Side chain edits in a minibinder against SpaK

A tyrosine on a strand of SpaK, the subtilin biosynthesis sensor protein from Roseburia, stood out at this binding site because it offered both a backbone to pair with and an aromatic ring to rest against. A 74-residue minibinder was edited against the surface around it. All structures and binding effects described here were predicted by computation, and none was measured in an experiment.

Target sequence: MKYYTENELQNFRFEGAYIAETCAVNGIFEMILDNVTILPQNSCNRDIREMRANELKLKIREPEITAFVEEGYKVYDADGNLKEKKEDILIAAEDQAAKLKELEGCEIYSIEQEKGVYTVSIDTEDHTFMIKVSGSADAEEWDRFLSKD

Starting binder: GRSIEELFALIERALDAGDFGRVRDLSRELEAVQRRVPEYRRLPRDEAILRRAKAHLGDDLPAISARLLERADQ

Structure prediction before any mutation:
Amino acid sequence: MKYYTENELQNFRFEGAYIAETCAVNGIFEMILDNVTILPQNSCNRDIREMRANELKLKIREPEITAFVEEGYKVYDADGNLKEKKEDILIAAEDQAAKLKELEGCEIYSIEQEKGVYTVSIDTEDHTFMIKVSGSADAEEWDRFLSKD
Amino acid sequence: GRSIEELFALIERALDAGDFGRVRDLSRELEAVQRRVPEYRRLPRDEAILRRAKAHLGDDLPAISARLLERADQ
Repeated sequence: MKYYTENELQNFRFEGAYIAETCAVNGIFEMILDNVTILPQNSCNRDIREMRANELKLKIREPEITAFVEEGYKVYDADGNLKEKKEDILIAAEDQAAKLKELEGCEIYSIEQEKGVYTVSIDTEDHTFMIKVSGSADAEEWDRFLSKD
Repeated sequence: GRSIEELFALIERALDAGDFGRVRDLSRELEAVQRRVPEYRRLPRDEAILRRAKAHLGDDLPAISARLLERADQ
């Protein structure tokens, strides 16, 4: 990869990116993402504007998945009355690698970090998945900048 | 017209940008769409977005959104 950043997760915008590939086995957590926005504050971005990258590899170092959830939801009628509530479904540890593989092709809603915990929110056609990964650092690698247009 | 999902994403982006006039306009559009559907699904992130919007709009938060926040606390 031609460009590399570490601990600059906040200098990207992942909303609208797509998951091309995932790997979450044996102490590895990596995602290859298409259509990632790179903010002007990124240390590799010399432009005064937002840019894009495809095939951006995101790595979380020393990763541990601490939650993997198919998020529940509430259904309301037009008057605001609760009609249905679905609880969260916890993805068991033995199923997490396979489930993450199933999310390839899906859209990222957000990737955020707070106090060493990375929260990845992923939308499918019918559901939203939330993954929490503890880690010591994030690293980002990509080959070239693309314009946002 | 925009979908409810699109409107929540736009409201969040406007909140992040500090564009509270746009938050107000989008919140009104959201209510108009909500009134046209027999029911709608709300994710935990949608509740969080409405709480952020309420913090800035106060009493200007449209009625359906305000009612949903009241009931979410029950």

That tyrosine was target Tyr76. The mostly helical binder laid a short strand alongside it, with binder Tyr40 and Arg42 making backbone hydrogen bonds to target Tyr76 and Lys74, respectively. Every edit was made to the binder and compared with the parent sequence, meaning the best design up to that point.

The first trial, p.Arg71Gln, was predicted to bind better than the parent sequence. In helix 4, the arginine had leaned on target Gly80 and hydrogen bonded to its backbone and to target Asn81. Glutamine bonded to the backbones of target Gly80 and Leu82, while binder Arg67 took over the bond to Asn81. The shorter side chain may have fitted this loop more comfortably. The edit was kept.

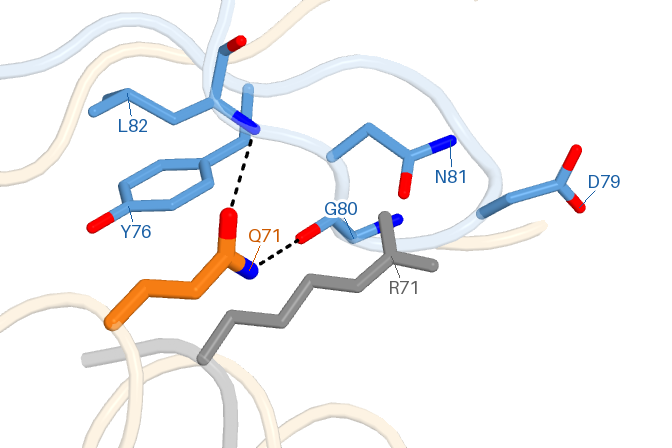
The p.Arg71Gln site, with the old side chain in gray, the new one in orange and target residues, including Gly80, Asn81 and Leu82, in blue. Dashes in these pictures mark polar contacts in a single prediction; a bond that most other predictions lack is treated as absent in the text.

After p.Arg45Lys, modelled binding fell sharply. From helix 3, Arg45 had rested against target Tyr109 and formed a salt bridge with target Asp123, whereas the variant could not be placed reliably. Since lysine kept the charge, arginine's reach and flat guanidinium group probably mattered.

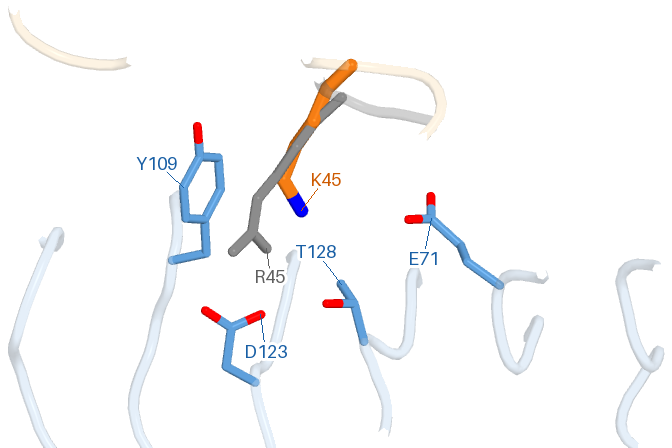
The p.Arg45Lys edit beside target Tyr109 and Asp123.

Introducing p.Glu39Asn + p.Pro44Asp lowered predicted binding. Binder loop residue 39 still lay against target Val75. In helix 3, however, a proline touching target Glu71 became a carboxylate near target Asp88, and binder Pro38 and Gln71 lost their bonds to the target backbone. Charge repulsion was a plausible cause, though the edits were not separated.

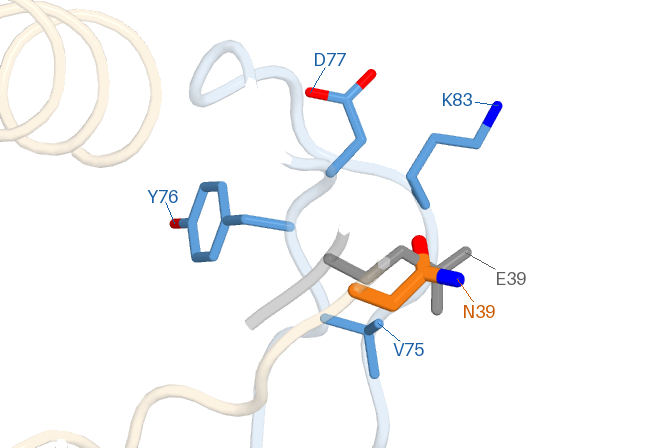
The p.Glu39Asn edit with target Val75, Tyr76, Asp77 and Lys83.

Following p.Arg35Met + p.Val37Thr, computed binding was enhanced. Binder positions 35, in helix 2, and 37, in the following loop, only grazed the target around Ala78 before and after. Elsewhere, binder Ile64 settled against target Asp79 and binder Gln71 against target Asn81, which lost its bond to binder Arg67. The edited residues' own contacts did not explain the gain. Both edits were carried forward.

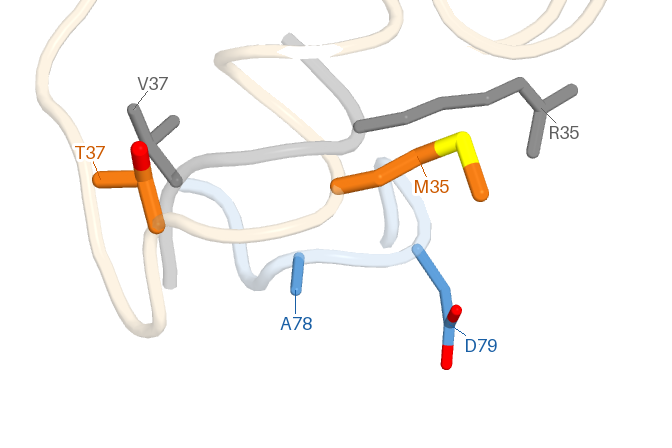
The p.Arg35Met + p.Val37Thr edits near target Ala78 and Asp79.

The p.Arg42Lys + p.Ile64Ala variant performed far worse than the parent sequence in the prediction. Binder Arg42 had paired with target Lys74 and lain against target Tyr76, while Ile64 in helix 4 had contacted target Asp79. No dependable binding arrangement emerged for the variant. Either replacement could have removed useful packing surface.

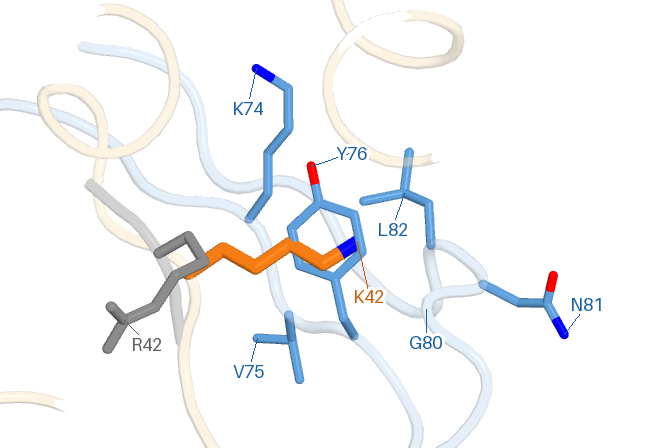
The p.Arg42Lys edit, overlaid on the earlier design's pose, near target Lys74 and Tyr76.

Predicted binding after p.Glu39Asn + p.Arg67Tyr was greatly reduced. Binder Glu39 had touched target Val75, and Arg67 in helix 4 had bonded to the backbone of target Asp79 while resting on target Gly80. The variant's placement was too uncertain to read new contacts or to apportion blame.

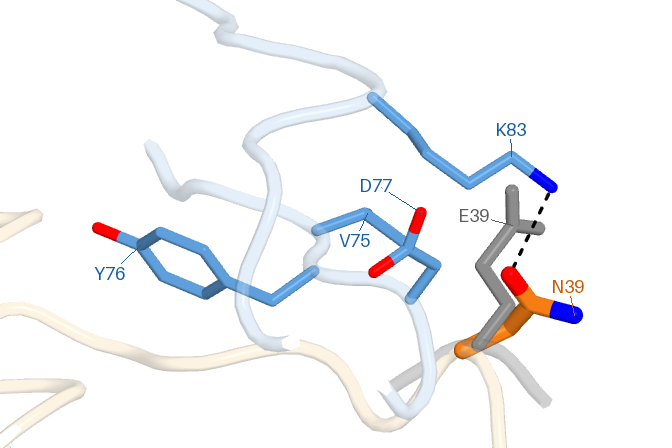
The p.Glu39Asn position beside target Val75 and Asp77.

Introducing p.Glu12Arg + p.Leu43Glu left modelled binding about the same. In helix 1, Arg12 kept the glutamate's hydrogen bond to target Tyr109, added packing there and made a salt bridge with target Glu15. Binder loop residue 43 stayed at the fringe, near target Tyr73 and Thr128. The added contacts brought no net benefit, and the pair was not kept.

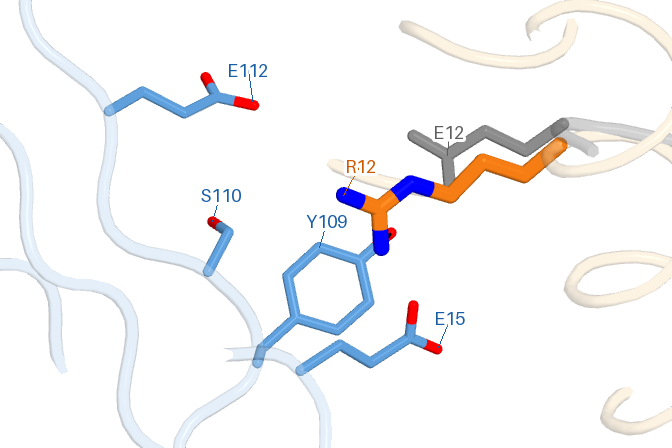
The p.Glu12Arg edit with target Glu15, Tyr109 and Glu112.

Following p.Arg41Lys, predicted binding was essentially unaltered. On the binder strand, lysine reproduced arginine's contact with target Tyr73 and its hydrogen bond to the backbone of target Asp126, although binder Gln71 eased off target Asn81. Either long, positive side chain apparently served here. The parent sequence stayed as it was.

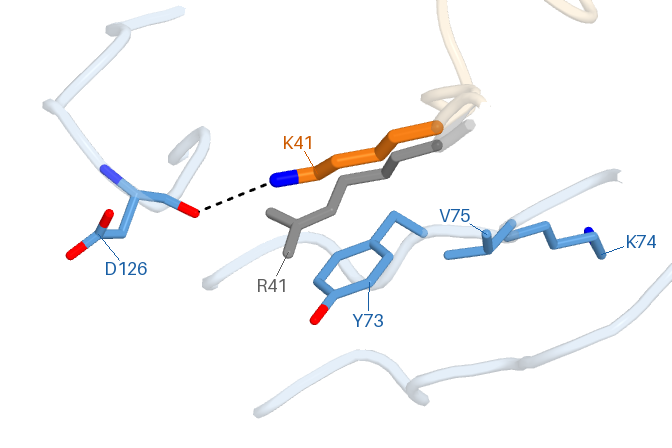
The p.Arg41Lys edit next to target Tyr73 and Asp126.

The p.Glu47Tyr variant was predicted to bind far worse than the parent sequence. Glu47 in helix 3 had formed a salt bridge with target Lys74, and the variant had no trustworthy docked arrangement. A bulky, neutral ring could not replace that charge pairing, which likely explained the loss.

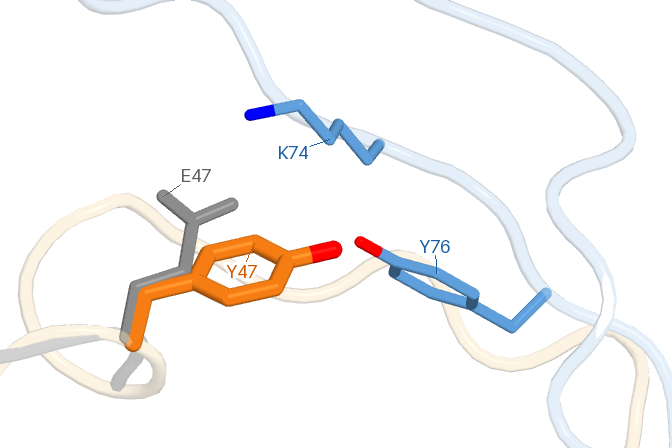
The p.Glu47Tyr edit, overlaid on the earlier design's pose, with target Lys74 and Tyr76.

After p.Glu39Val + p.Arg67Ala, computed binding dropped steeply. Valine only brushed target Val75, where glutamate had packed, and alanine gave up arginine's hold on target Asp79 and Gly80. Binder Ile64 and Gln71 also lost packing against that loop, suggesting a wider loosening that either edit might have caused.

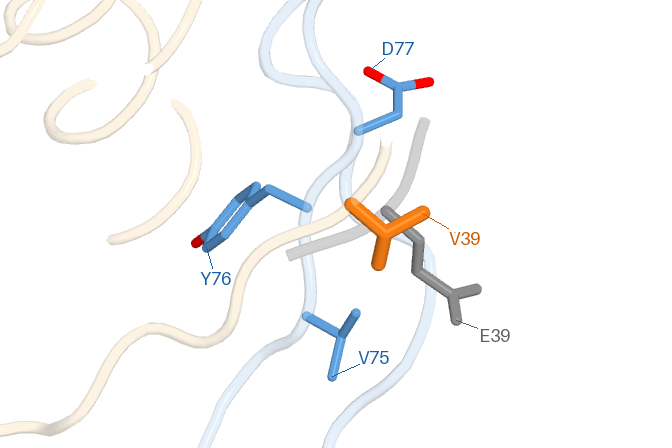
The p.Glu39Val edit beside target Val75, Tyr76 and Asp77.

Introducing p.Met35Arg + p.Arg42Ile raised predicted binding by a large margin. The restored Arg35, like methionine, hardly reached target Ala78. Ile42 retained the backbone pairing with target Lys74 and the contact with target Tyr76, so the contacts alone did not explain the gain. Isoleucine's preference for strands and its nonpolar surface beside the ring may have helped, but it was not tested alone. Both edits entered the parent sequence.

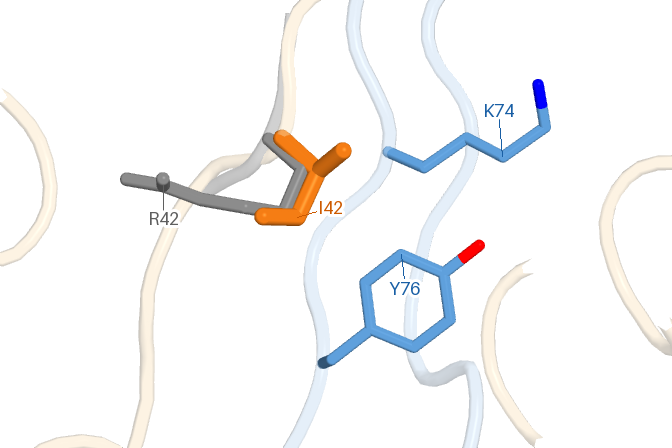
The p.Arg42Ile edit with target Lys74 and Tyr76.

Following p.Arg13Lys + p.Tyr40Leu, modelled binding was reduced. In helix 1, Lys13 did not maintain arginine's salt bridge to target Glu15. On the strand, Leu40 kept the backbone pairing but lost tyrosine's packing against target Tyr76 and its bond to the backbone of target Asp77. Binder Thr37, Arg41 and Ile64 also shed contacts.

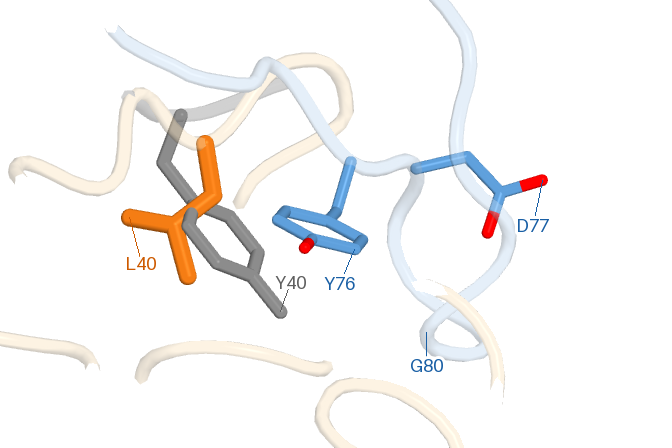
The p.Tyr40Leu edit near target Tyr76, Asp77 and Gly80.

The p.Arg13Asn variant was predicted to perform on par with the parent sequence and was not adopted. It too lost the salt bridge to target Glu15, which therefore looked dispensable. By inference, losing the aromatic ring at binder position 40 was the likelier problem in the previous trial.

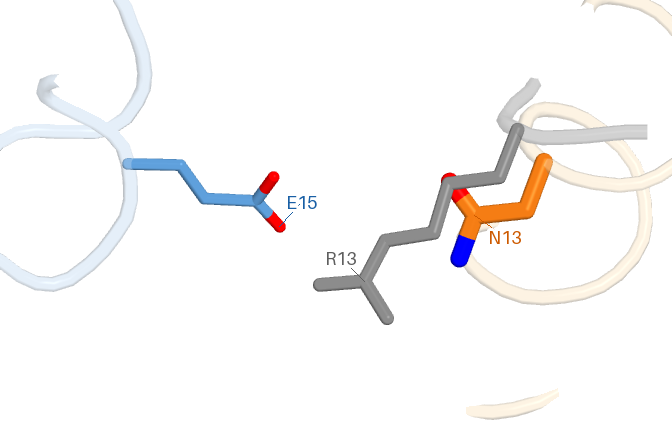
The p.Arg13Asn edit and target Glu15.

Computed binding after p.Arg67Gly was about unchanged. In this parent sequence, Arg67 had touched target Gly80 and bonded to target Asn81, while glycine made no lasting contact. That shifted suspicion toward binder position 39 in the earlier paired edits, although those involved different replacements and a different parent sequence. Arginine was retained.

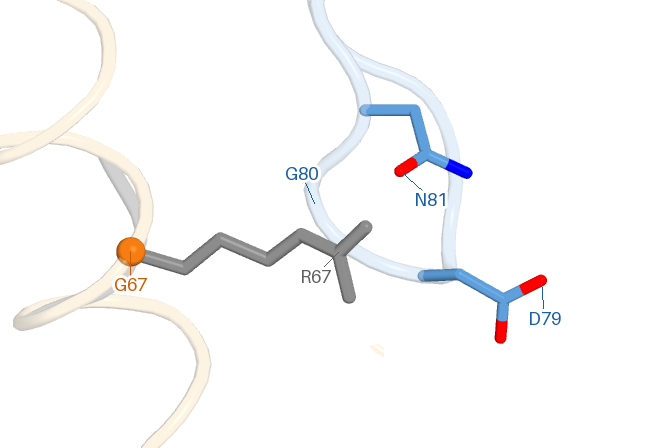
The p.Arg67Gly edit beside target Asp79, Gly80 and Asn81.

Introducing p.Glu5Asp + p.Gln71Glu left predicted binding roughly level. In helix 1, the shorter Asp5 no longer sat near the like charge of target Asp123. Glu71 exchanged glutamine's bonds to the target loop backbone for a salt bridge with target Lys74, a hydrogen bond to target Tyr76 and packing against both and target Leu82. Meanwhile, binder Glu39 came close to target Glu84. Gains and costs may have cancelled, and neither edit was kept.

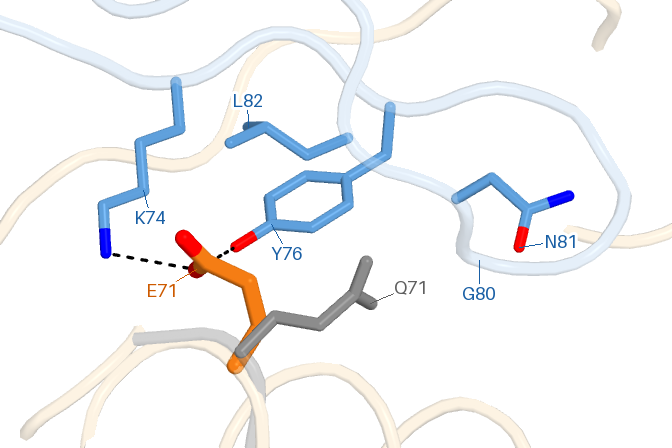
The p.Gln71Glu edit with target Lys74, Tyr76 and Leu82.

Following p.Leu43Tyr, modelled binding was weaker. Leucine had only skimmed the target, whereas tyrosine lay against target Tyr73 and bonded to the backbone of target Asp126. Binder Arg41 lost its own bond to that residue, and binder Glu12 and Glu39 approached target Glu15 and Glu84, respectively. The ring seemed to displace an existing interaction while bringing like charges together.

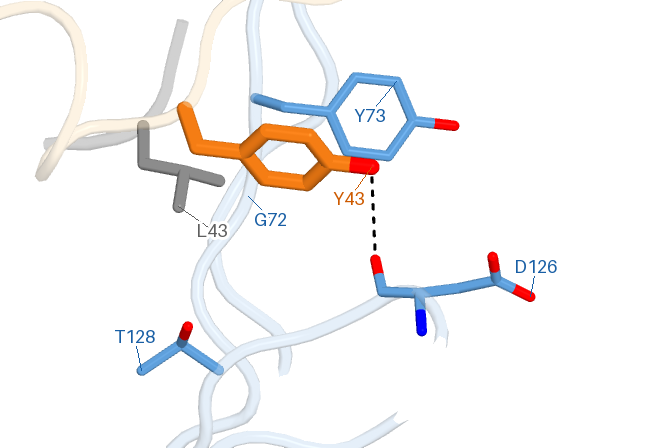
The p.Leu43Tyr edit near target Tyr73, Asp126 and Thr128.

The best design overall came from the p.Met35Arg + p.Arg42Ile trial. It differed from the start by p.Val37Thr + p.Arg42Ile + p.Arg71Gln and was predicted to bind far better, with a confidently modelled interface.

Final binder: GRSIEELFALIERALDAGDFGRVRDLSRELEAVQRRTPEYRILPRDEAILRRAKAHLGDDLPAISARLLEQADQ

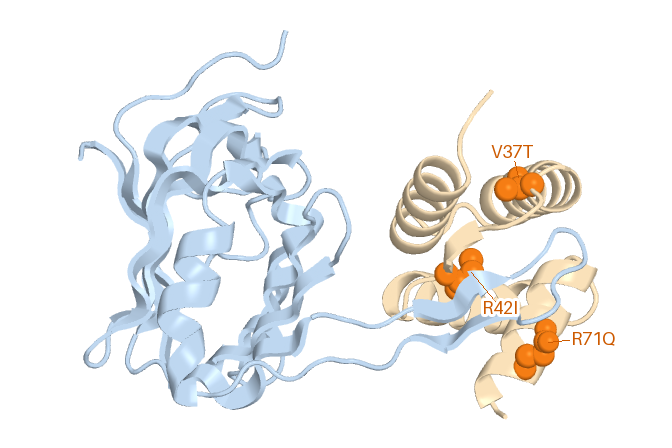
The whole final complex, with the target in pale blue, the binder in pale orange and side chains that differ from the start as orange spheres.

For this target, the predictions favored a binder strand paired with target Lys74 and Tyr76, probably best with an aromatic residue at binder position 40 and a branched nonpolar one at 42, while 41 accepted arginine or lysine. They also favored binder Arg45 against target Tyr109 and Asp123, binder Glu47 opposite target Lys74, and glutamine over arginine at binder position 71. Binder Thr37 belonged to a favorable pair of edits, and Glu39 looked worth keeping, although neither position was edited alone. Binder Arg13 and Arg67 could each give up their contacts at little predicted cost. The changes to avoid in the binder were lysine at 45, tyrosine at 43 or 47, and probably an acid at 44 near target Asp88.